# Side chains at the interface: a minibinder for a YqcC-like protein

The starting design is a helical, 91-residue minibinder modelled against a bacterial YqcC-like domain-containing protein. Its third helix lies across a largely hydrophobic surface, helped by the loop that follows it and by helices 1 and 4.

Target sequence: MSIEKQILYKLQLIEATMKTVGTWKDYPPKPEAFESSEPFCINTMSADEWLQWVLIPRMRALIEKKASLPTAFSIAPYFEEVYKEEIERLLPLLEHLRALDSLFTQDA

Starting binder: MSDRERLHRWLRRFVRLARDLGIDVYSAETPEEAQEMFRAFKRKAGENPEFRRLFEVVKAMGYVRPALQGGEPTPADMLRVLRWVRRAAAE

Predicted structure:
């Protein structure tokens, strides 16, 4: 399976797991939230919102447009920190985020 | 404590531990200096597990934007994240 198909499959698992654990929302953040200049939009979005409304759509768009894939992609450390007080409920989601990171080179 | 406040405390620890290890995060003023500083961070992360964990969070915070644009972090991206780290550590 191509690396692009592996990434798409991991995004599918992340979406399914978010629905199972109850973090998937029916409504997006306000449009202004997407204009944040801070990493992960940390001043305007929760980690759940950023994952659903920024990561998943943008990664799918990169693959659809056949853009170059990054080699320095790493998001799991951020989620490990912000989810640590809910680790028992969110561990399956964290494992998928770690698996997504592992599809990219970590040496950058 | 909010996620943002918790992250700011992590970043203050990153700055302090970097200084104890001989790296002054405030000294890099150009993209090339920021890139050299990241190389120093990587060397210290190989020697110090606590610093490694802190640096992994800093890398995640700094590299996500260029990654989602389909690119690689540049020296300018490294300077931008250092400037953000400095501000966040001061709050």
């Amino acid at each position: 399976m191509s690396i692009e198909k592996q990434i798409l499959y991991k995004l599918q698992l992340i979406e399914a797991t978010m629905k199972t654990v109850g973090t998937w929302k029916d409504y997006p953040p306000k449009p202004e939230a997407f204009e944040s200049s801070e990493p992960f939009c940390i001043n305007t979005m929760s980690a759940d919102e950023w994952l659903q409304w920024v990561l998943i759509p943008r990664m799918r768009a990169l693959i659809e447009k056949k853009a170059s894939l990054p080699t320095a992609f790493s998001i799991a450390p951020y989620f490990e920190e912000v989810y640590k007080e809910e680790i028992e409920r969110l561990l399956p989601l964290l494992e998928h985020l770690r698996a997504l990171d592992s599809l990219f080179t970590q040496d950058a | 404590m909010s996620d943002r406040e918790r992250l700011h405390r992590w970043l203050r620890r990153f700055v302090r531990l970097a200084r104890d290890l001989g790296i002054d995060v405030y000294s890099a003023e150009t993209p090339e200096e920021a890139q050299e500083m990241f190389r120093a961070f990587k060397r210290k992360a190989g020697e110090n597990p606590e610093f490694r964990r802190l640096f992994e969070v800093v890398k995640a915070m700094g590299y996500v934007r260029p990654a989602l644009q389909g690119g690689e972090p540049t020296p300018a991206d490294m300077l931008r994240v250092l400037r953000w780290v400095r501000r966040a550590a001061a709050e």

Along binder helix 3, Ala60, Met61 and Val64 gather around target Phe40, while Ala67 and Leu68 reach target Phe73 and Trp50, respectively. Every structure and effect on binding described here comes from computation, not experiment. Each round tests a mutation against the reference, the best design so far.

## Leu68Asn

Does Leu68Asn make the complex less stable? Yes, it is predicted to be far less stable. This helix 3 leucine rests against target Trp50 and Arg58, whereas asparagine only grazes Arg58. A polar amide is probably a poor substitute for hydrocarbon beside the tryptophan ring.

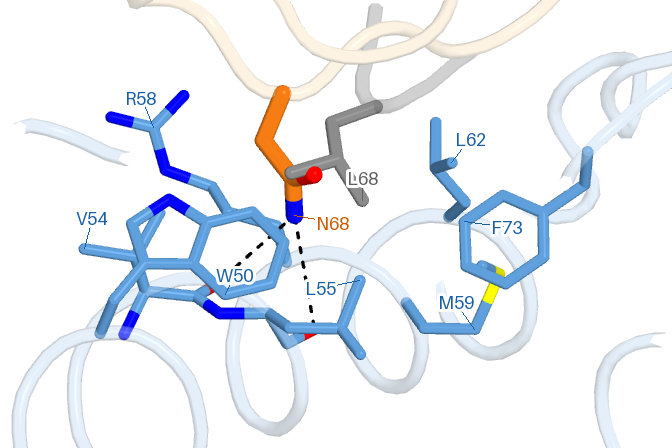
Leu68Asn near target Trp50 and Arg58, with the old side chain gray, the new one orange and target residues blue. These views use one predicted model apiece and draw its polar contacts as dashes; the text counts only contacts that most of the models share.

## Arg4Thr

Tighter or looser binding after Arg4Thr? Neither, really, in the prediction. Helix 1 trades a salt bridge to target Glu38 and contact with Asn43 for a hydrogen bond to the Ile42 backbone. Binder Trp84 and Arg87 form new polar links to Glu38, which may compensate.

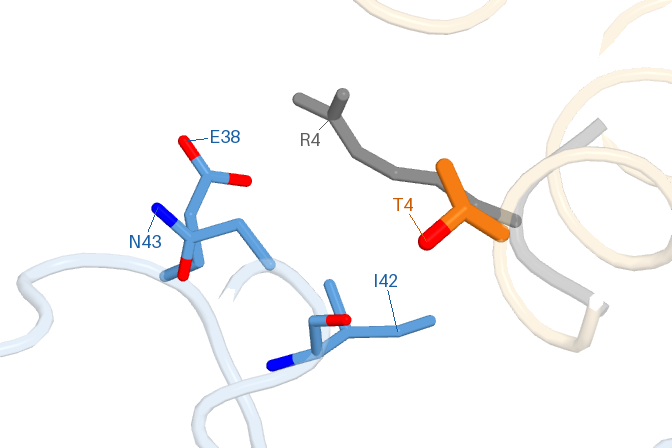
Arg4Thr beside target Glu38, Ile42 and Asn43.

## Ala60Val

Does Ala60Val undermine what the reference does well? Yes, predicted binding weakens. Valine keeps this helix 3 alanine's contacts with target Phe40 and Pro77 and adds Ser74. Extra contact need not mean a better fit: the branched side chain may crowd the site, and it is less suited to a helix.

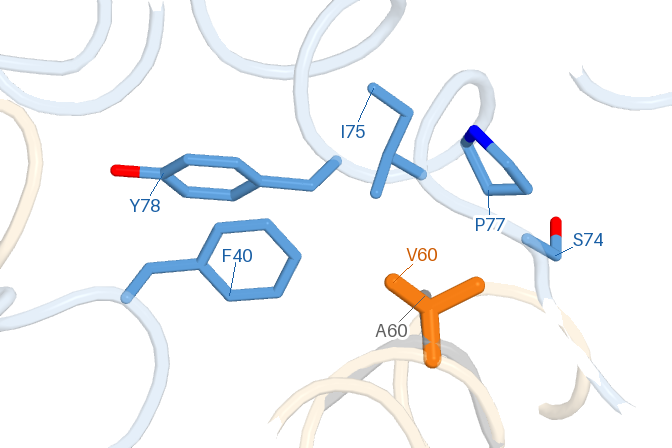
Ala60Val among target Phe40, Ser74 and Pro77.

## Leu68Tyr

Does binding get worse or better with Leu68Tyr? Far worse, the model predicts. Tyrosine still meets target Trp50 and Arg58 and also reaches Val54, but the nearby binder loop loses a hydrogen bond to target Thr71 and contact with Ala72. The bulky ring may fit only at its neighbours' expense.

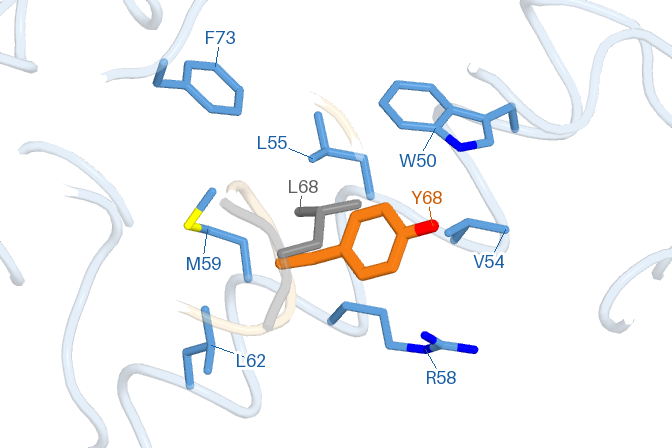
Leu68Tyr with target Trp50, Val54 and Arg58.

## Glu56Met

How does Glu56Met change affinity? It probably leaves computed affinity unchanged. Both side chains lean from helix 3 onto target Pro77, suggesting that this contact has little need for a charge.

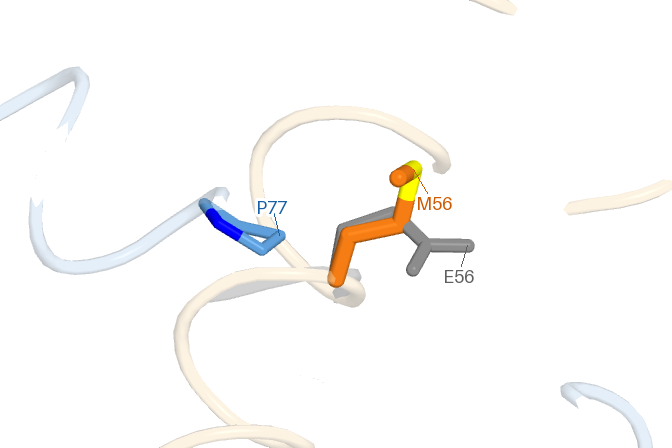
Glu56Met next to target Pro77.

## Gly70Tyr

Is the Gly70Tyr variant a better binder than the reference? No, they are predicted to be on par. The loop glycine brushes target Leu62 and Ser68, and tyrosine finds no lasting partner. Nearby contacts reshuffle, with binder Gly71 replacing Glu72 in bonding to the target Thr71 backbone.

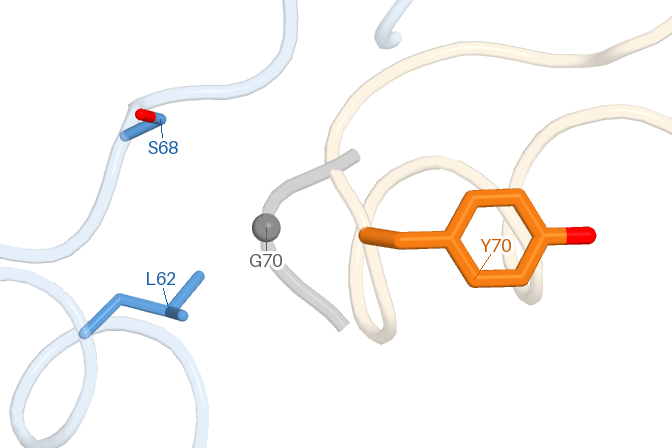
Gly70Tyr with target Leu62 and Ser68.

## Met61Val

Does Met61Val destabilize the association? No, modelled stability is about the same. Methionine extends from helix 3 to target Pro39, Phe40 and Tyr78. Valine falls short of Tyr78 but keeps hydrophobic contact with the others, which appears to suffice.

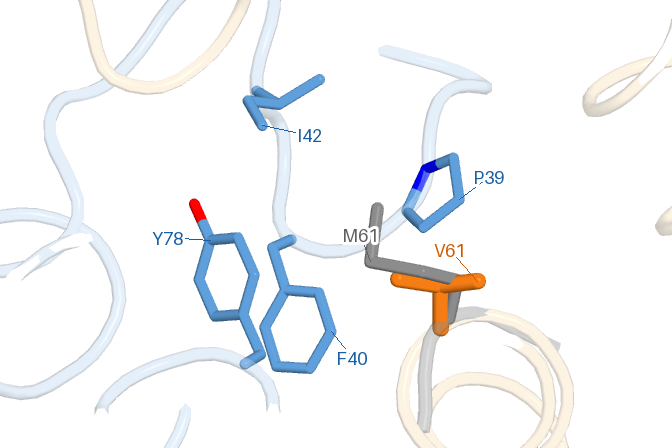
Met61Val near target Pro39, Phe40 and Tyr78.

## Ala60Pro

Tighter or looser with Ala60Pro? Looser, by prediction. Proline keeps target Phe40 but exchanges Pro77 for Ser74, and farther along, binder Ala67 loses target Phe73. Proline lacks the backbone hydrogen that a helix relies on, so it may distort helix 3.

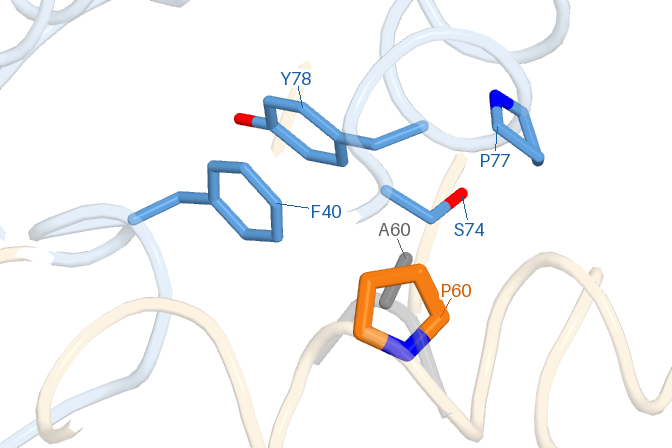
Ala60Pro beside target Phe40, Ser74 and Pro77.

## Glu72Thr

Does Glu72Thr erode the reference's hold? No, predicted binding keeps pace. The loop glutamate sits against target Thr71 and hydrogen bonds to its side chain and backbone. Threonine retains only the side-chain bond, apparently at little cost.

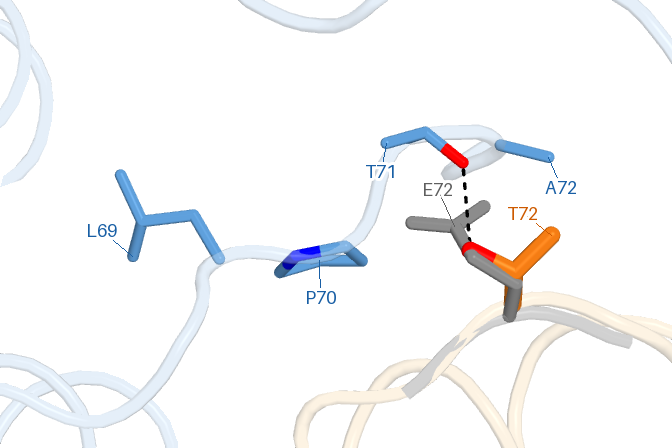
Glu72Thr alongside target Thr71 and Ala72.

## Leu68Arg

Is binding worse or better with Leu68Arg? Worse, the calculation suggests. Arginine touches target Val54 and hydrogen bonds through its backbone to Arg58, but gives up leucine's contact with Trp50. Like asparagine and tyrosine, it seems a poor match for a site that suits compact hydrocarbon.

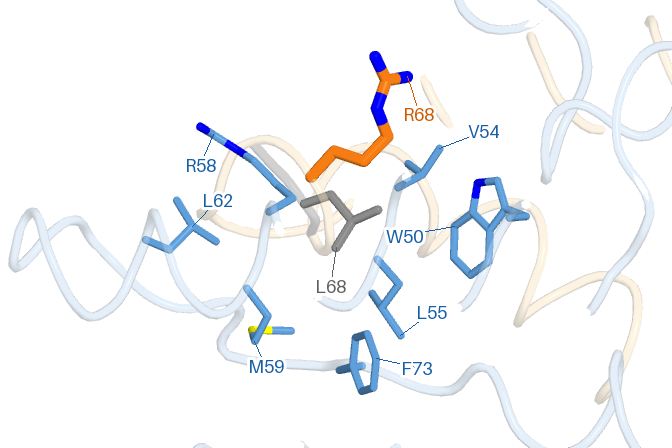
Leu68Arg among target Trp50, Val54 and Arg58.

## Glu72Asp

What does Glu72Asp do to affinity? It raises predicted affinity, and this variant replaces the starting design as the reference. Aspartate preserves glutamate's interactions with target Thr71 and adds a hydrogen bond to the target Ala72 backbone. The shorter side chain may position the same charge more neatly. Binder Gly70 also gains a hydrogen bond to target Ser68.

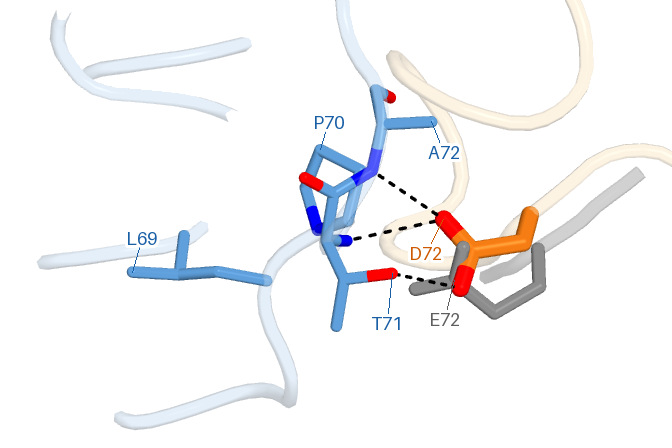
Glu72Asp alongside target Thr71 and Ala72.

## Met61Gln

Does Met61Gln make a better binder than the reference? No, it is predicted to be a far poorer one. Glutamine keeps target Pro39 and Phe40 and loses Tyr78. Valine does so too without penalty, so the likelier problem is burying a polar amide among hydrophobic rings.

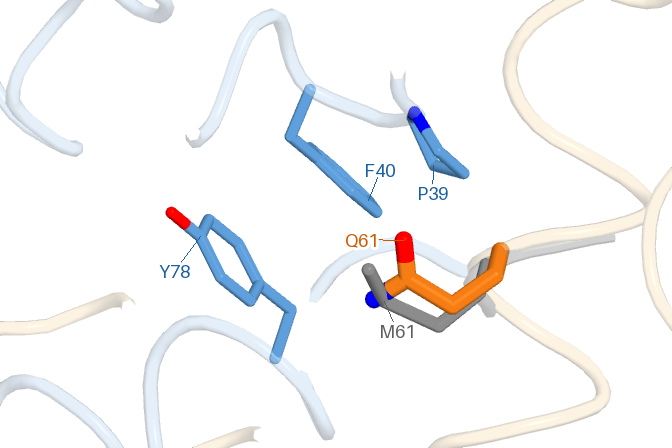
Met61Gln near target Pro39, Phe40 and Tyr78.

## Tyr63Leu

Does Tyr63Leu make the association less stable? No, modelled stability rises, and Leu63 joins Asp72 in the reference. Tyrosine touches target Ala72, while leucine also reaches Phe73. The smaller hydrophobe may let helix 3 settle differently: binder Lys59 now meets target Gln106, and binder Ala60 shifts from target Pro77 to Ser74.

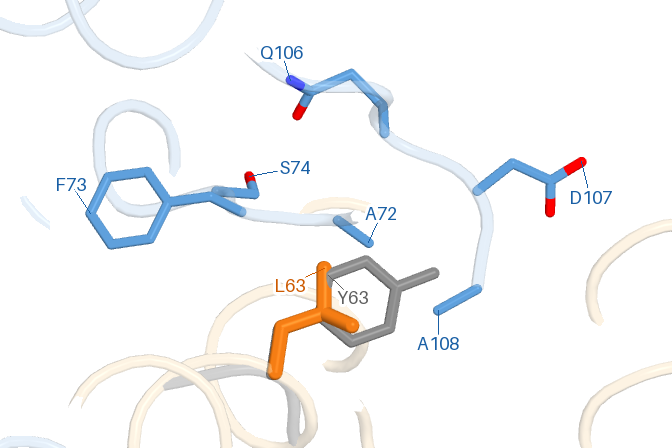
Tyr63Leu with target Ala72, Phe73, Ser74 and Gln106.

## Arg65Gln

Does Arg65Gln tighten or loosen binding? Neither is expected, so arginine stays. This helix 3 residue only skims target Ser37, whereas glutamine bonds to its backbone and touches Pro39. Binder Leu68 loses target Met59, however, which may offset those gains.

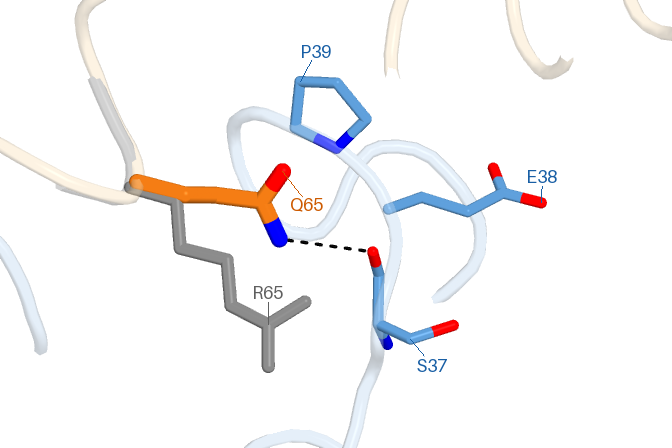
Arg65Gln beside target Ser37, Glu38 and Pro39.

## Met61Trp

Does Met61Trp undercut the reference's strengths? Yes, computed binding suffers. Tryptophan retains target Pro39 and Phe40 but loses Tyr78, and binder Val64 loses target Pro39. Although binder Leu7 gains contacts, the rigid ring is probably too bulky for a site that accepts methionine or valine.

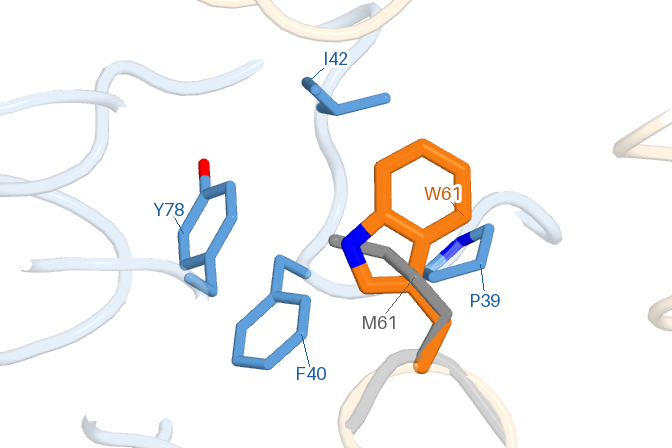
Met61Trp near target Pro39, Phe40 and Tyr78.

## Leu7Ile

Does binding worsen or improve with Leu7Ile? It is predicted to improve, and Ile7 enters the reference. On helix 1, leucine contacts only target Ile42, while isoleucine also meets Tyr78, Glu81 and Val82. The two are the same size, so the different branching probably fits this patch better.

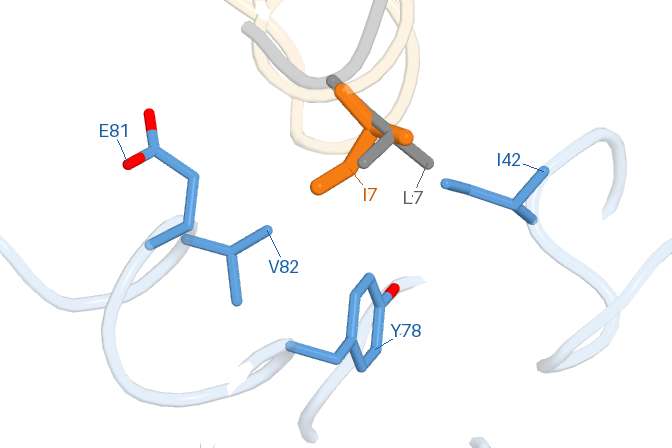
Leu7Ile among target Ile42, Tyr78, Glu81 and Val82.

## Ala67Ser

How does Ala67Ser affect affinity? It lowers predicted affinity, so alanine stays. Near the end of helix 3, alanine nestles against target Pro70 and Phe73. Serine loses both and merely brushes Leu62, perhaps because its hydroxyl is ill suited to these nonpolar surroundings.

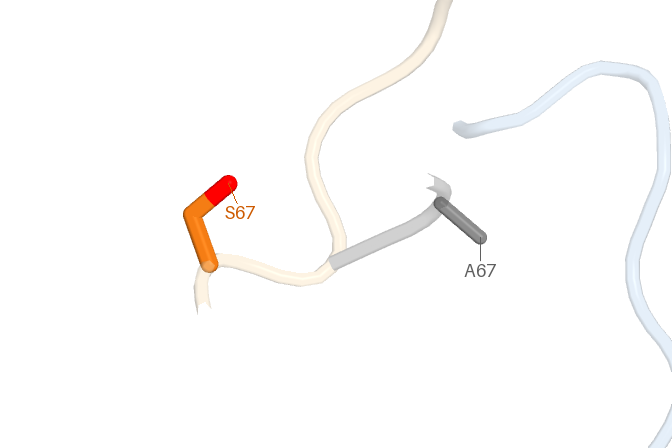
Ala67Ser, with the previous binder laid onto the new pose.

## What this target wants from a binder

The best design in the series carries Leu7Ile/Tyr63Leu/Glu72Asp. It is predicted to bind far better than the start, and its interface is modelled with confidence.

Final binder: MSDRERIHRWLRRFVRLARDLGIDVYSAETPEEAQEMFRAFKRKAGENPEFRRLFEVVKAMGLVRPALQGGDPTPADMLRVLRWVRRAAAE

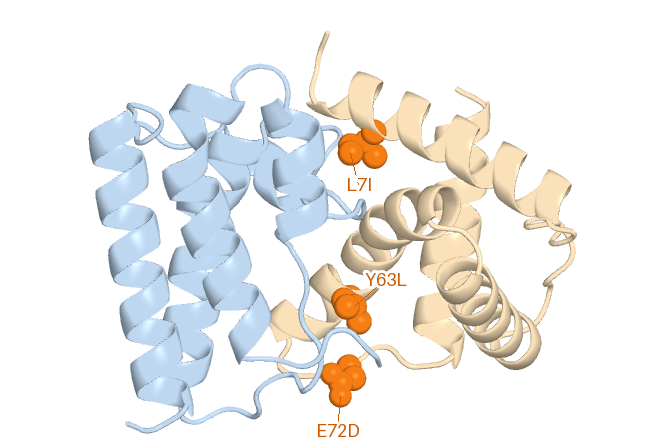
The final complex, with the target pale blue, the binder pale orange and side chains that differ from the start as orange spheres.

The predictions favor a closely fitted hydrophobic face on binder helix 3. Small Ala60 and Ala67 lie against target Phe40 and Phe73, respectively. Leu63 also meets Phe73, Val64 spans target Phe40 and Trp50, and Leu68 covers Trp50 and Arg58. Binder position 61 takes methionine or valine.

Around that core, the predictions favor isoleucine at binder position 7, between target Ile42 and Val82, and aspartate at 72 to hydrogen bond with target Thr71 and Ala72. Binder positions 4, 56, 65 and 70 look more forgiving, though each is tested with just one alternative.

They disfavor polar or charged replacements in the binder's core (Gln61, Ser67, Asn68, Arg68), large rings at 61 and 68, and valine or proline at 60. Matching each site's size and polarity appears to matter more than touching more of the target.